User: What surface does a minibinder cover on this DUF1344 domain-containing protein from Verrucomicrobiae?

Target: MKKTITILSALALSAGLSYAGCGKVDTTSGKITSYDAEKKIIVVEAEGGAKTTLTITPTSKYAGKDGKDVKIEDLQGKTVKVDSEHKKVTSVKEA

Starting binder: IDEIIVEIWAFIYSTINKIIKAIKKGKKNPKKEIKKYEKKVDKIVDKIVDKQAEELGKEKGLSPKEIKELKKIAKAEGKDIGKAYLKEELEKLS

Modelled complex:
């Protein structure tokens, strides 16, 4: 019993249940289709229709096409590249 | 499971925001009151995570062991988020 359960748990952790998975930054590309200011959530929709839900933080940075600082409201509906760590937005840049 | 963590952090933000708004509305010295909550943020996050991870984890069919791991992770990162939010509000009042 213990060895069978351990093997399945290791595969599940490797396949994406691993919360130790990353100190690395993930990049998500797509259109910001939703922003909830009260919950601090954005939804980024890729061209294939895949939706990624991310949390914005007080330290998140937002830049326009020219690299100037903007507000997250200015980026709603625009195509962006989002860098995040563990679903926490580090930066958003308008593509 | 990643969606559960994001929703838990959303509850943390919403709760802290409601507390800050109530303090700003009802207090003579909101900066002093918000500083008191810096000491309490860890306990507030612990309570929110304990409740929300249990409810959302059961809804998604997570085992008790998976819910326990979710709580540990959500608390650690949720406390950092809560402290950053309180610090930002204190800087606005300075």
């Amino acid at each position: 019993m213990k060895k069978t359960i351990t093997i399945l748990s290791a595969l599940a952790l490797s396949a994406g249940l691993s919360y130790a998975g990353c100190g690395k930054v993930d990049t998500t590309s797509g259109k910001i289709t939703s922003y909830d200011a009260e919950k601090k959530i954005i939804v980024v929709e890729a061209e294939g229709g895949a939706k990624t839900t991310l949390t914005i933080t007080p330290t998140s940075k937002y830049a326009g096409k020219d690299g100037k600082d903007v507000k997250i409201e200015d980026l709603q509906g625009k195509t962006v590249k989002v860098d995040s760590e563990h679903k926490k937005v580090t930066s958003v840049k308008e593509a | 499971i990643d969606e559960i963590i994001v929703e838990i952090w959303a509850f943390i933000y919403s709760t802290i925001n409601k507390i800050i708004k109530a303090i700003k509305k009802g207090k003579k010295n909101p900066k002093k009151e918000i500083k008191k909550y810096e000491k309490k943020v860890d306990k507030i996050v612990d309570k929110i995570v304990d409740k929300q991870a249990e409810e959302l984890g059961k809804e998604k069919g997570l085992s008790p062991k998976e819910i326990k791991e979710l709580k540990k992770i959500a608390k650690a990162e949720g406390k950092d988020i809560g402290k950053a939010y309180l610090k930002e509000e204190l800087e606005k009042l300075s």

Expert: The site is mostly strands and adjoining loops, rich in lysine and threonine. Every structure here, like every gain, loss or tie in binding, is computed rather than measured. Mutations are always in the binder, and each design is compared with the reference, the best so far.

User: The starting binder has no reliable placement, so its contacts are unknown. What does I1→L/A10→W/A84→G/E88→K do, spanning the opening loop and first and third helices?

Expert: It is predicted to bind worse and remains unplaced. Glycine can weaken a helix and tryptophan adds bulk, but no single mutation can be blamed.

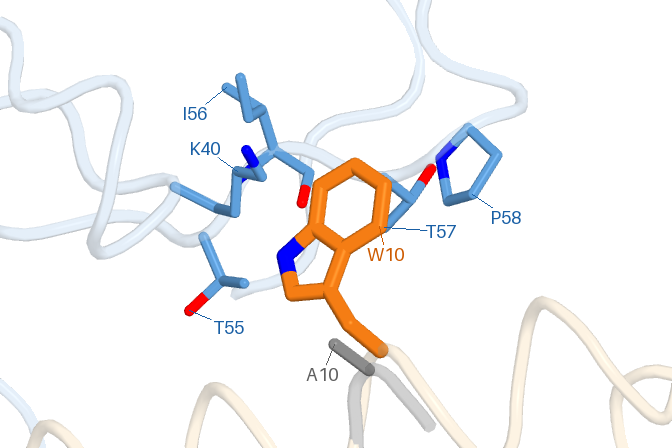
A10→W near target K40, T55 and P58, with the old side chain gray, the new one orange and target residues blue. Each close-up shows one of several predicted models, with close polar atoms joined by dashes; the text follows the consensus of the predictions, so the two can differ.

User: What about A10→N alone, in the first helix?

Expert: Predicted binding is worse, again without a trustworthy pose. Asparagine suits helices less well than alanine, which may contribute.

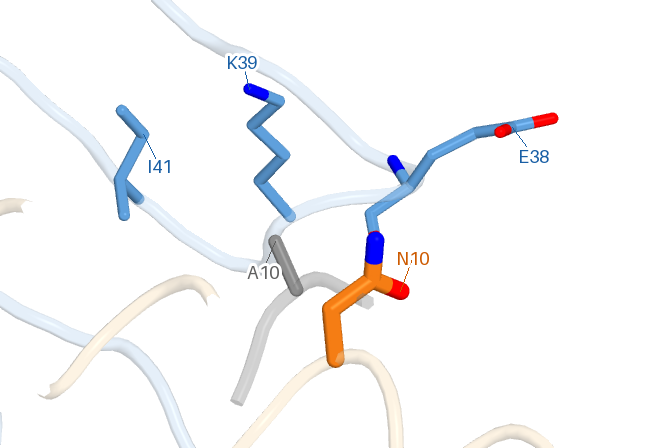
A10→N beside target E38, K39 and I41.

User: And E3→S, in the opening loop?

Expert: Predicted binding is about the same, and the placement stays uncertain. The starting binder remains the reference.

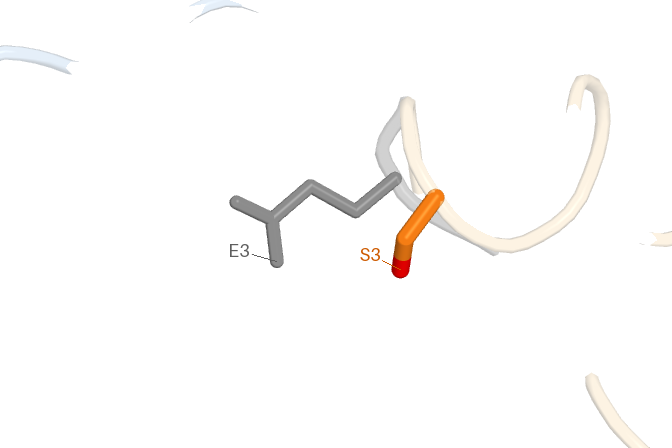
E3→S, with no target residue close enough to draw.

User: How does Y85→I fare in the third helix?

Expert: This design is predicted to bind worse. It trades an aromatic ring for a branched side chain, but no dependable contacts are available to explain the loss.

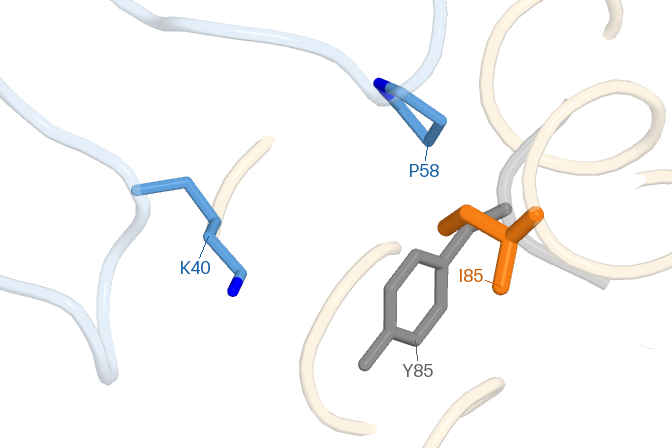
Y85→I near target K40 and P58.

User: What happens with W9→Y, in the first helix, where contacts are likewise unknown?

Expert: It is predicted to bind far better and becomes the reference. The binder now has a credible pose, with Y9 resting against target T55 and K88 and hydrogen-bonding to the backbone of H86. Tyrosine probably fits because it pairs a smaller ring with a hydroxyl at its tip.

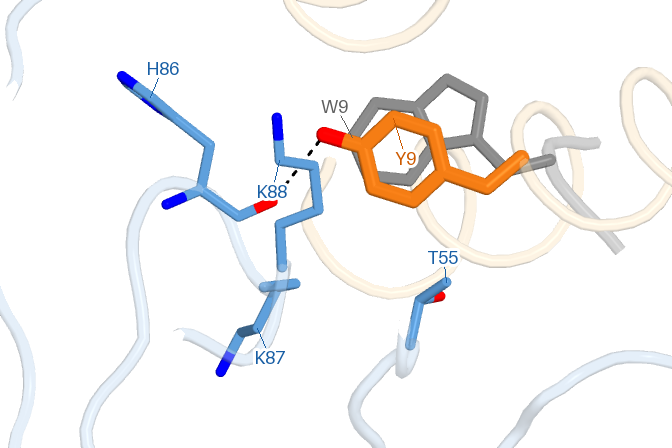
W9→Y among target T55, H86, K87 and K88.

User: Binder E77, in the third helix, lies against target H86 and K88 and forms a salt bridge with the latter. What does E77→M do?

Expert: Predicted binding hardly changes. Methionine touches both residues without the salt bridge, and the pose shifts so that binder Y9 meets target K87. The added packing may offset the lost charge pair.

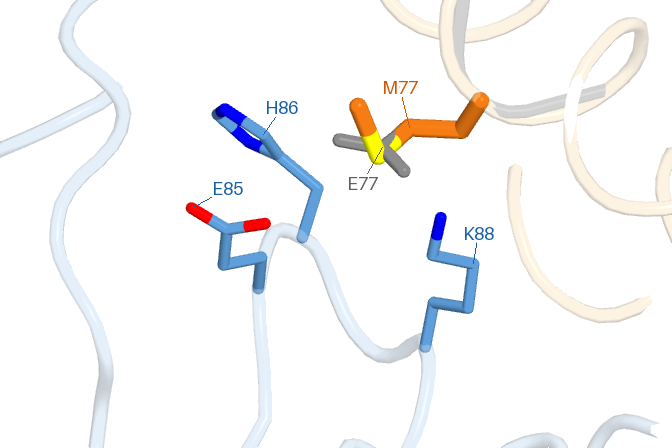
E77→M near target E85, H86 and K88.

User: And E77→Q, replacing that same salt-bridging glutamate?

Expert: The prediction is another tie, so E77 stays. Glutamine contacts target H86 and hydrogen-bonds to K88. Both substitutions suggest that a long side chain can serve here without a charge.

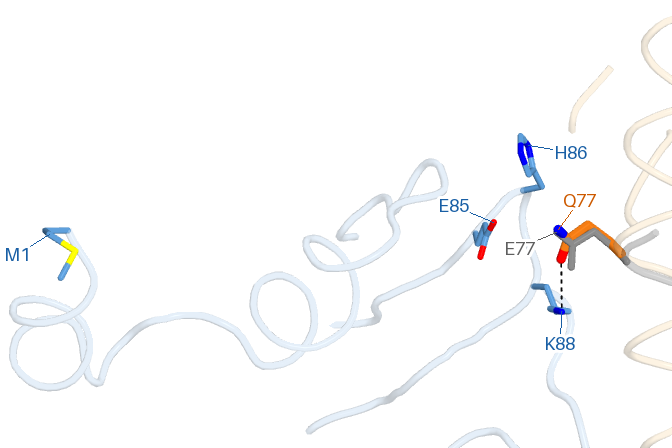
E77→Q near target E85, H86 and K88.

User: Binder E3 has no persistent target contact in this reference. What does E3→S do with Y9 present?

Expert: This time it is predicted to bind better, and it is carried forward. Serine makes no lasting contact either, so contacts do not explain the gain. A mutation's effect can apparently depend on the rest of the binder.

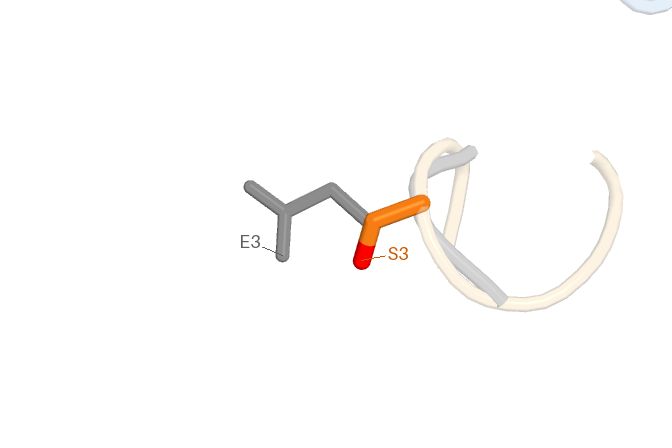
E3→S, with no target residue within drawing range.

User: Binder I73, in the third helix, sits against target H86. What about I73→Y?

Expert: The design is predicted to bind far worse and loses its reliable placement. The space beside target H86 may accommodate isoleucine but not a long, rigid ring.

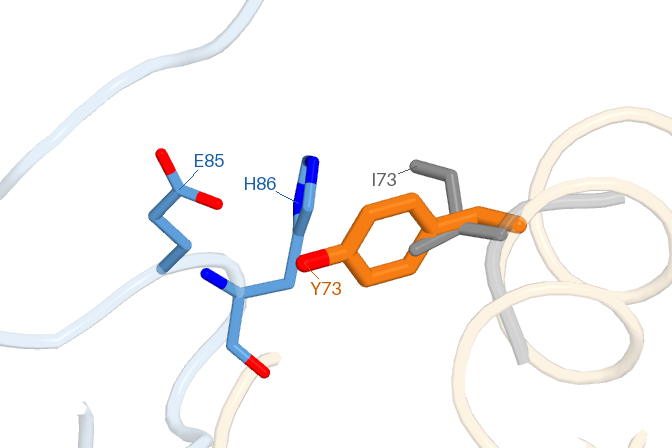
I73→Y laid onto the earlier pose, near target E85 and H86.

User: Consider I1→S/I5→F/K60→Q/E69→A. Binder I5, in the first helix, touches target K87, while the other three have no stable contacts.

Expert: Together they are predicted to bind better, and all four enter the reference. F5 lies against both target H86 and K87, A69 grazes target L13, and S1 and Q60 make no lasting contact. As the pose shifts, binder V6 gains target L54, while binder D2 loses its packing and salt bridge with K87. The ring's broader coverage may help, but its share cannot be separated from the others.

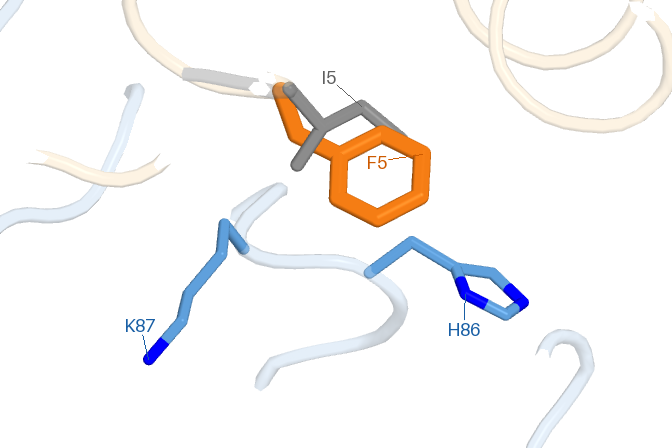
I5→F beside target H86 and K87.

User: What does E59→K do? That second-helix glutamate has no regular target contact.

Expert: Predicted binding stays level. Lysine finds no steady partner either, which probably explains why the charge reversal matters little.

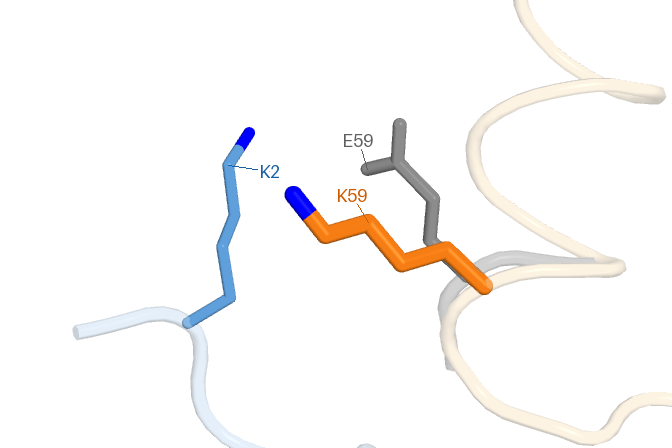
E59→K, with target K2 drawn.

User: Binder Y9 now rests on target T55 and hydrogen-bonds to the H86 backbone. How about Y9→T?

Expert: It is predicted to bind far worse. Threonine still touches T55, but the hydrogen bond disappears and the pose shifts. Binder F5 loses target K87, and binder E77 leaves target H86 and its like-charged neighbor E85. A hydroxyl alone seems insufficient without the ring that gives it reach.

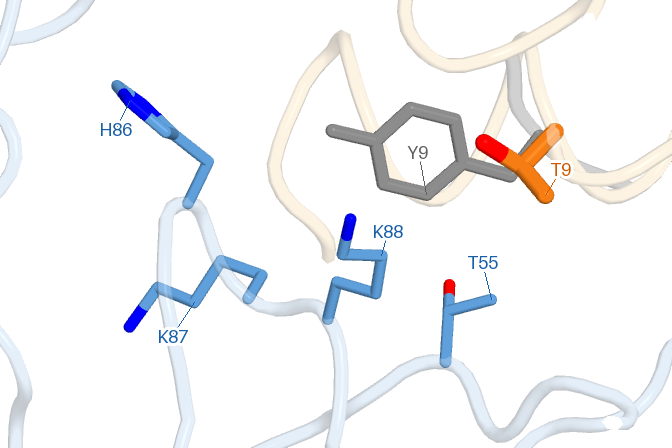
Y9→T among target T55, H86, K87 and K88.

User: And D2→E/S3→D/Y9→F/Q52→L? In the reference, D2 hydrogen-bonds to target T53, S3 now touches target K87, Y9 has those same contacts, and second-helix Q52 has no steady partner.

Expert: The combination is predicted to bind worse. E2 only brushes target K87, D3 only brushes T53, and L52 makes no lasting contact. F9 keeps T55 but cannot form the hydrogen bond, and binder E77 loses target H86. The missing hydroxyl is a plausible cause, though the acid at position 3 or the other mutations could contribute.

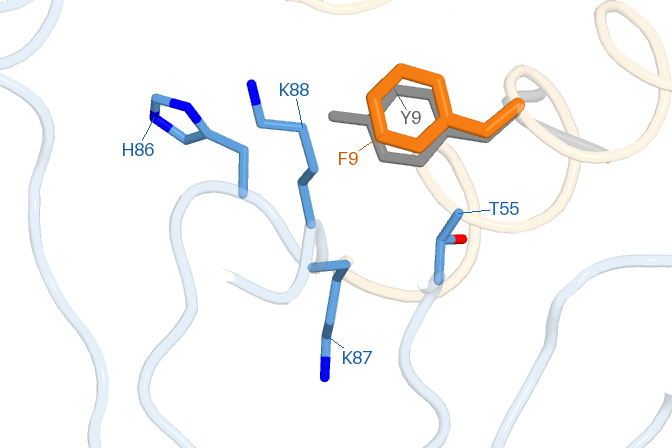
Y9→F among target T55, H86, K87 and K88.

User: Binder E66, in the third helix, just grazes target L13. What does E66→Q do?

Expert: No real change in binding is predicted. The faint contact vanishes, and in a shifted pose binder E77 trades packing on target H86 for a hydrogen bond to it. Position 66 seems peripheral.

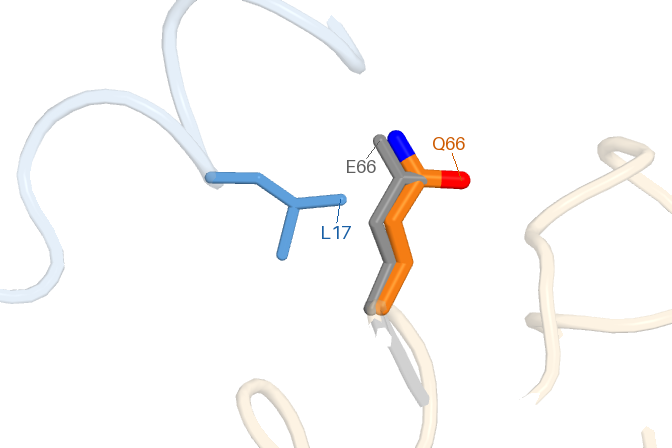
E66→Q, with target L17 drawn.

User: What about D2→E alone, given the aspartate's hydrogen bond to target T53?

Expert: It is predicted to bind about as well as the reference. The pose shifts and glutamate leans on T53 instead, so that hydrogen bond looks replaceable. This mutation alone is unlikely to explain the earlier combination's loss.

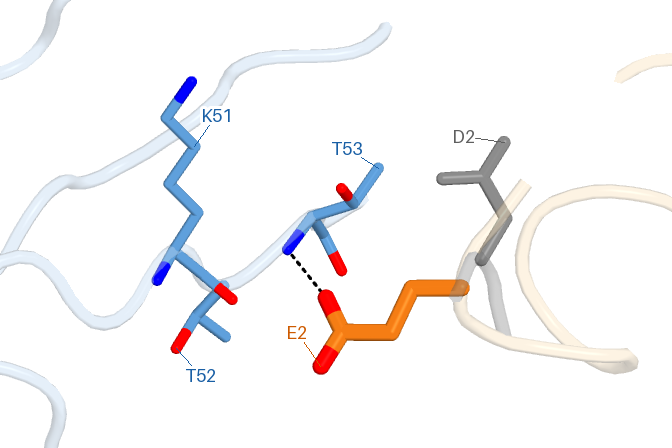
D2→E near target K51, T52 and T53.

User: Take F5→Y/K65→Y/I81→L/E88→M. F5 contacts target H86 and K87. In the third helix, K65 has no steady partner, I81 touches target T57 and K88, and E88 touches target P58.

Expert: The result is predicted to bind far worse, with no dependable pose. Three interface side chains change shape or polarity at once and may spoil the fit, but the culprit is unresolved.

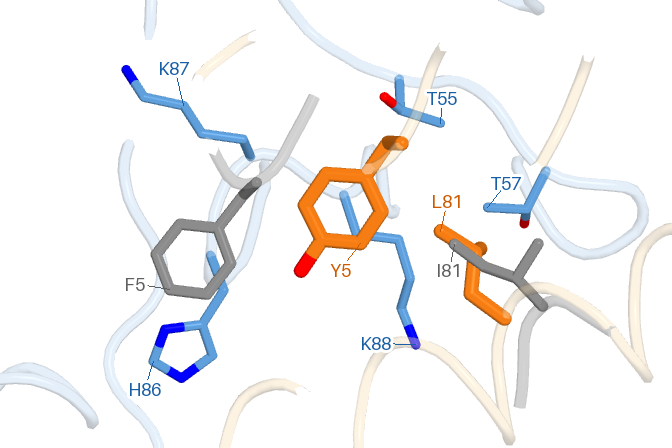
F5→Y and I81→L laid onto the earlier pose, near target T55, T57, H86, K87 and K88.

User: How does L90→I fare? This third-helix leucine has no consistent target contact.

Expert: Predicted binding is essentially unchanged, although the pose moves. Isoleucine also stays off the target, so a similar hydrophobic residue seems acceptable.

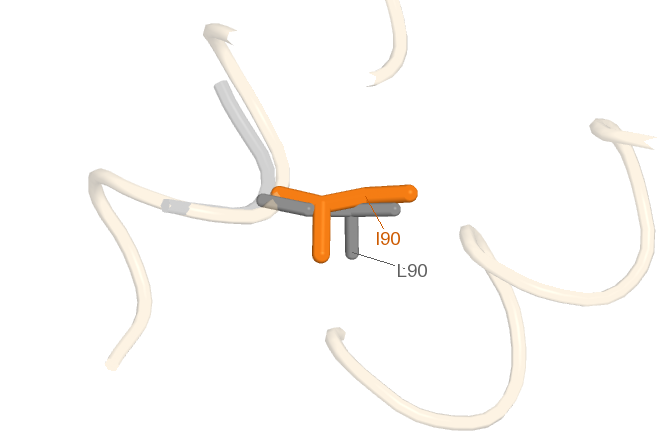
L90→I, with no target residue near enough to show.

User: Binder Y85 lightly touches target K40 and P58. What does Y85→N do?

Expert: It is predicted to bind worse. The pose shifts, and asparagine keeps only a faint touch on P58. Since isoleucine also lost ground here, the ring may support the binder's fold or the interface edge more than its light contacts suggest.

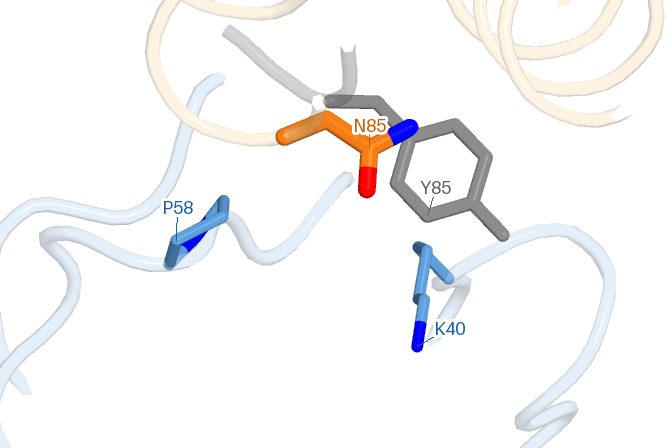
Y85→N near target K40 and P58.

User: Which design is best overall?

Expert: The reference carrying I1→S/E3→S/I5→F/W9→Y/K60→Q/E69→A is predicted to bind far better than the start, with a confidently modelled interface.

Its sequence is: SDSIFVEIYAFIYSTINKIIKAIKKGKKNPKKEIKKYEKKVDKIVDKIVDKQAEELGKEQGLSPKEIKALKKIAKAEGKDIGKAYLKEELEKLS

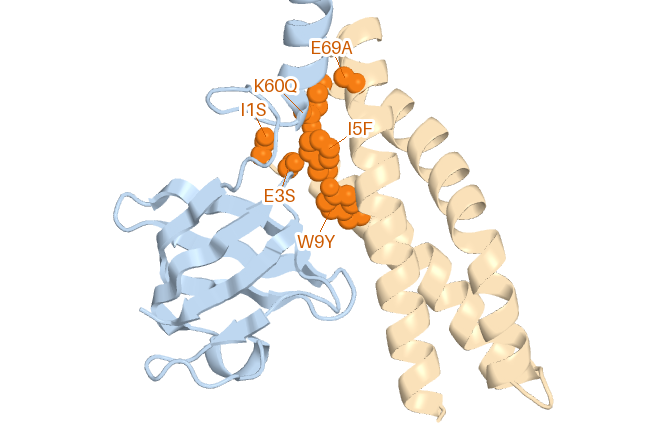
The whole final complex, with the target pale blue, the binder pale orange and side chains that differ from the start as orange spheres.

User: What does this target want from a binder?

Expert: The predictions most clearly favor tyrosine at binder position 9, covering target T55 and reaching the H86 backbone. Around it, binder F5 covers target H86 and K87, and V6 fits against target I41, T53, L54 and K87. Binder A10 meets target K39, while Y13 lies on target K40 and hydrogen-bonds to the I56 backbone. Positions 6 and 13 are untested, and F5 is supported only in combination. In the opening loop, serine is favored over glutamate at position 3.

The third helix supplies hydrophobic packing, with I73 against target H86 and I81 against target T57 and K88. Binder A84 and E88 meet target P58. Binder E77 and D80 form salt bridges with target K88, although position 77 also accepts methionine or glutamine.

The predictions argue against tryptophan or threonine at binder position 9, tyrosine at 73, and isoleucine or asparagine in place of Y85, and more tentatively against asparagine at 10. Overall, they favor well-sized side chains around target T55 and H86 to K88, with the backbone hydrogen bond from Y9 preserved.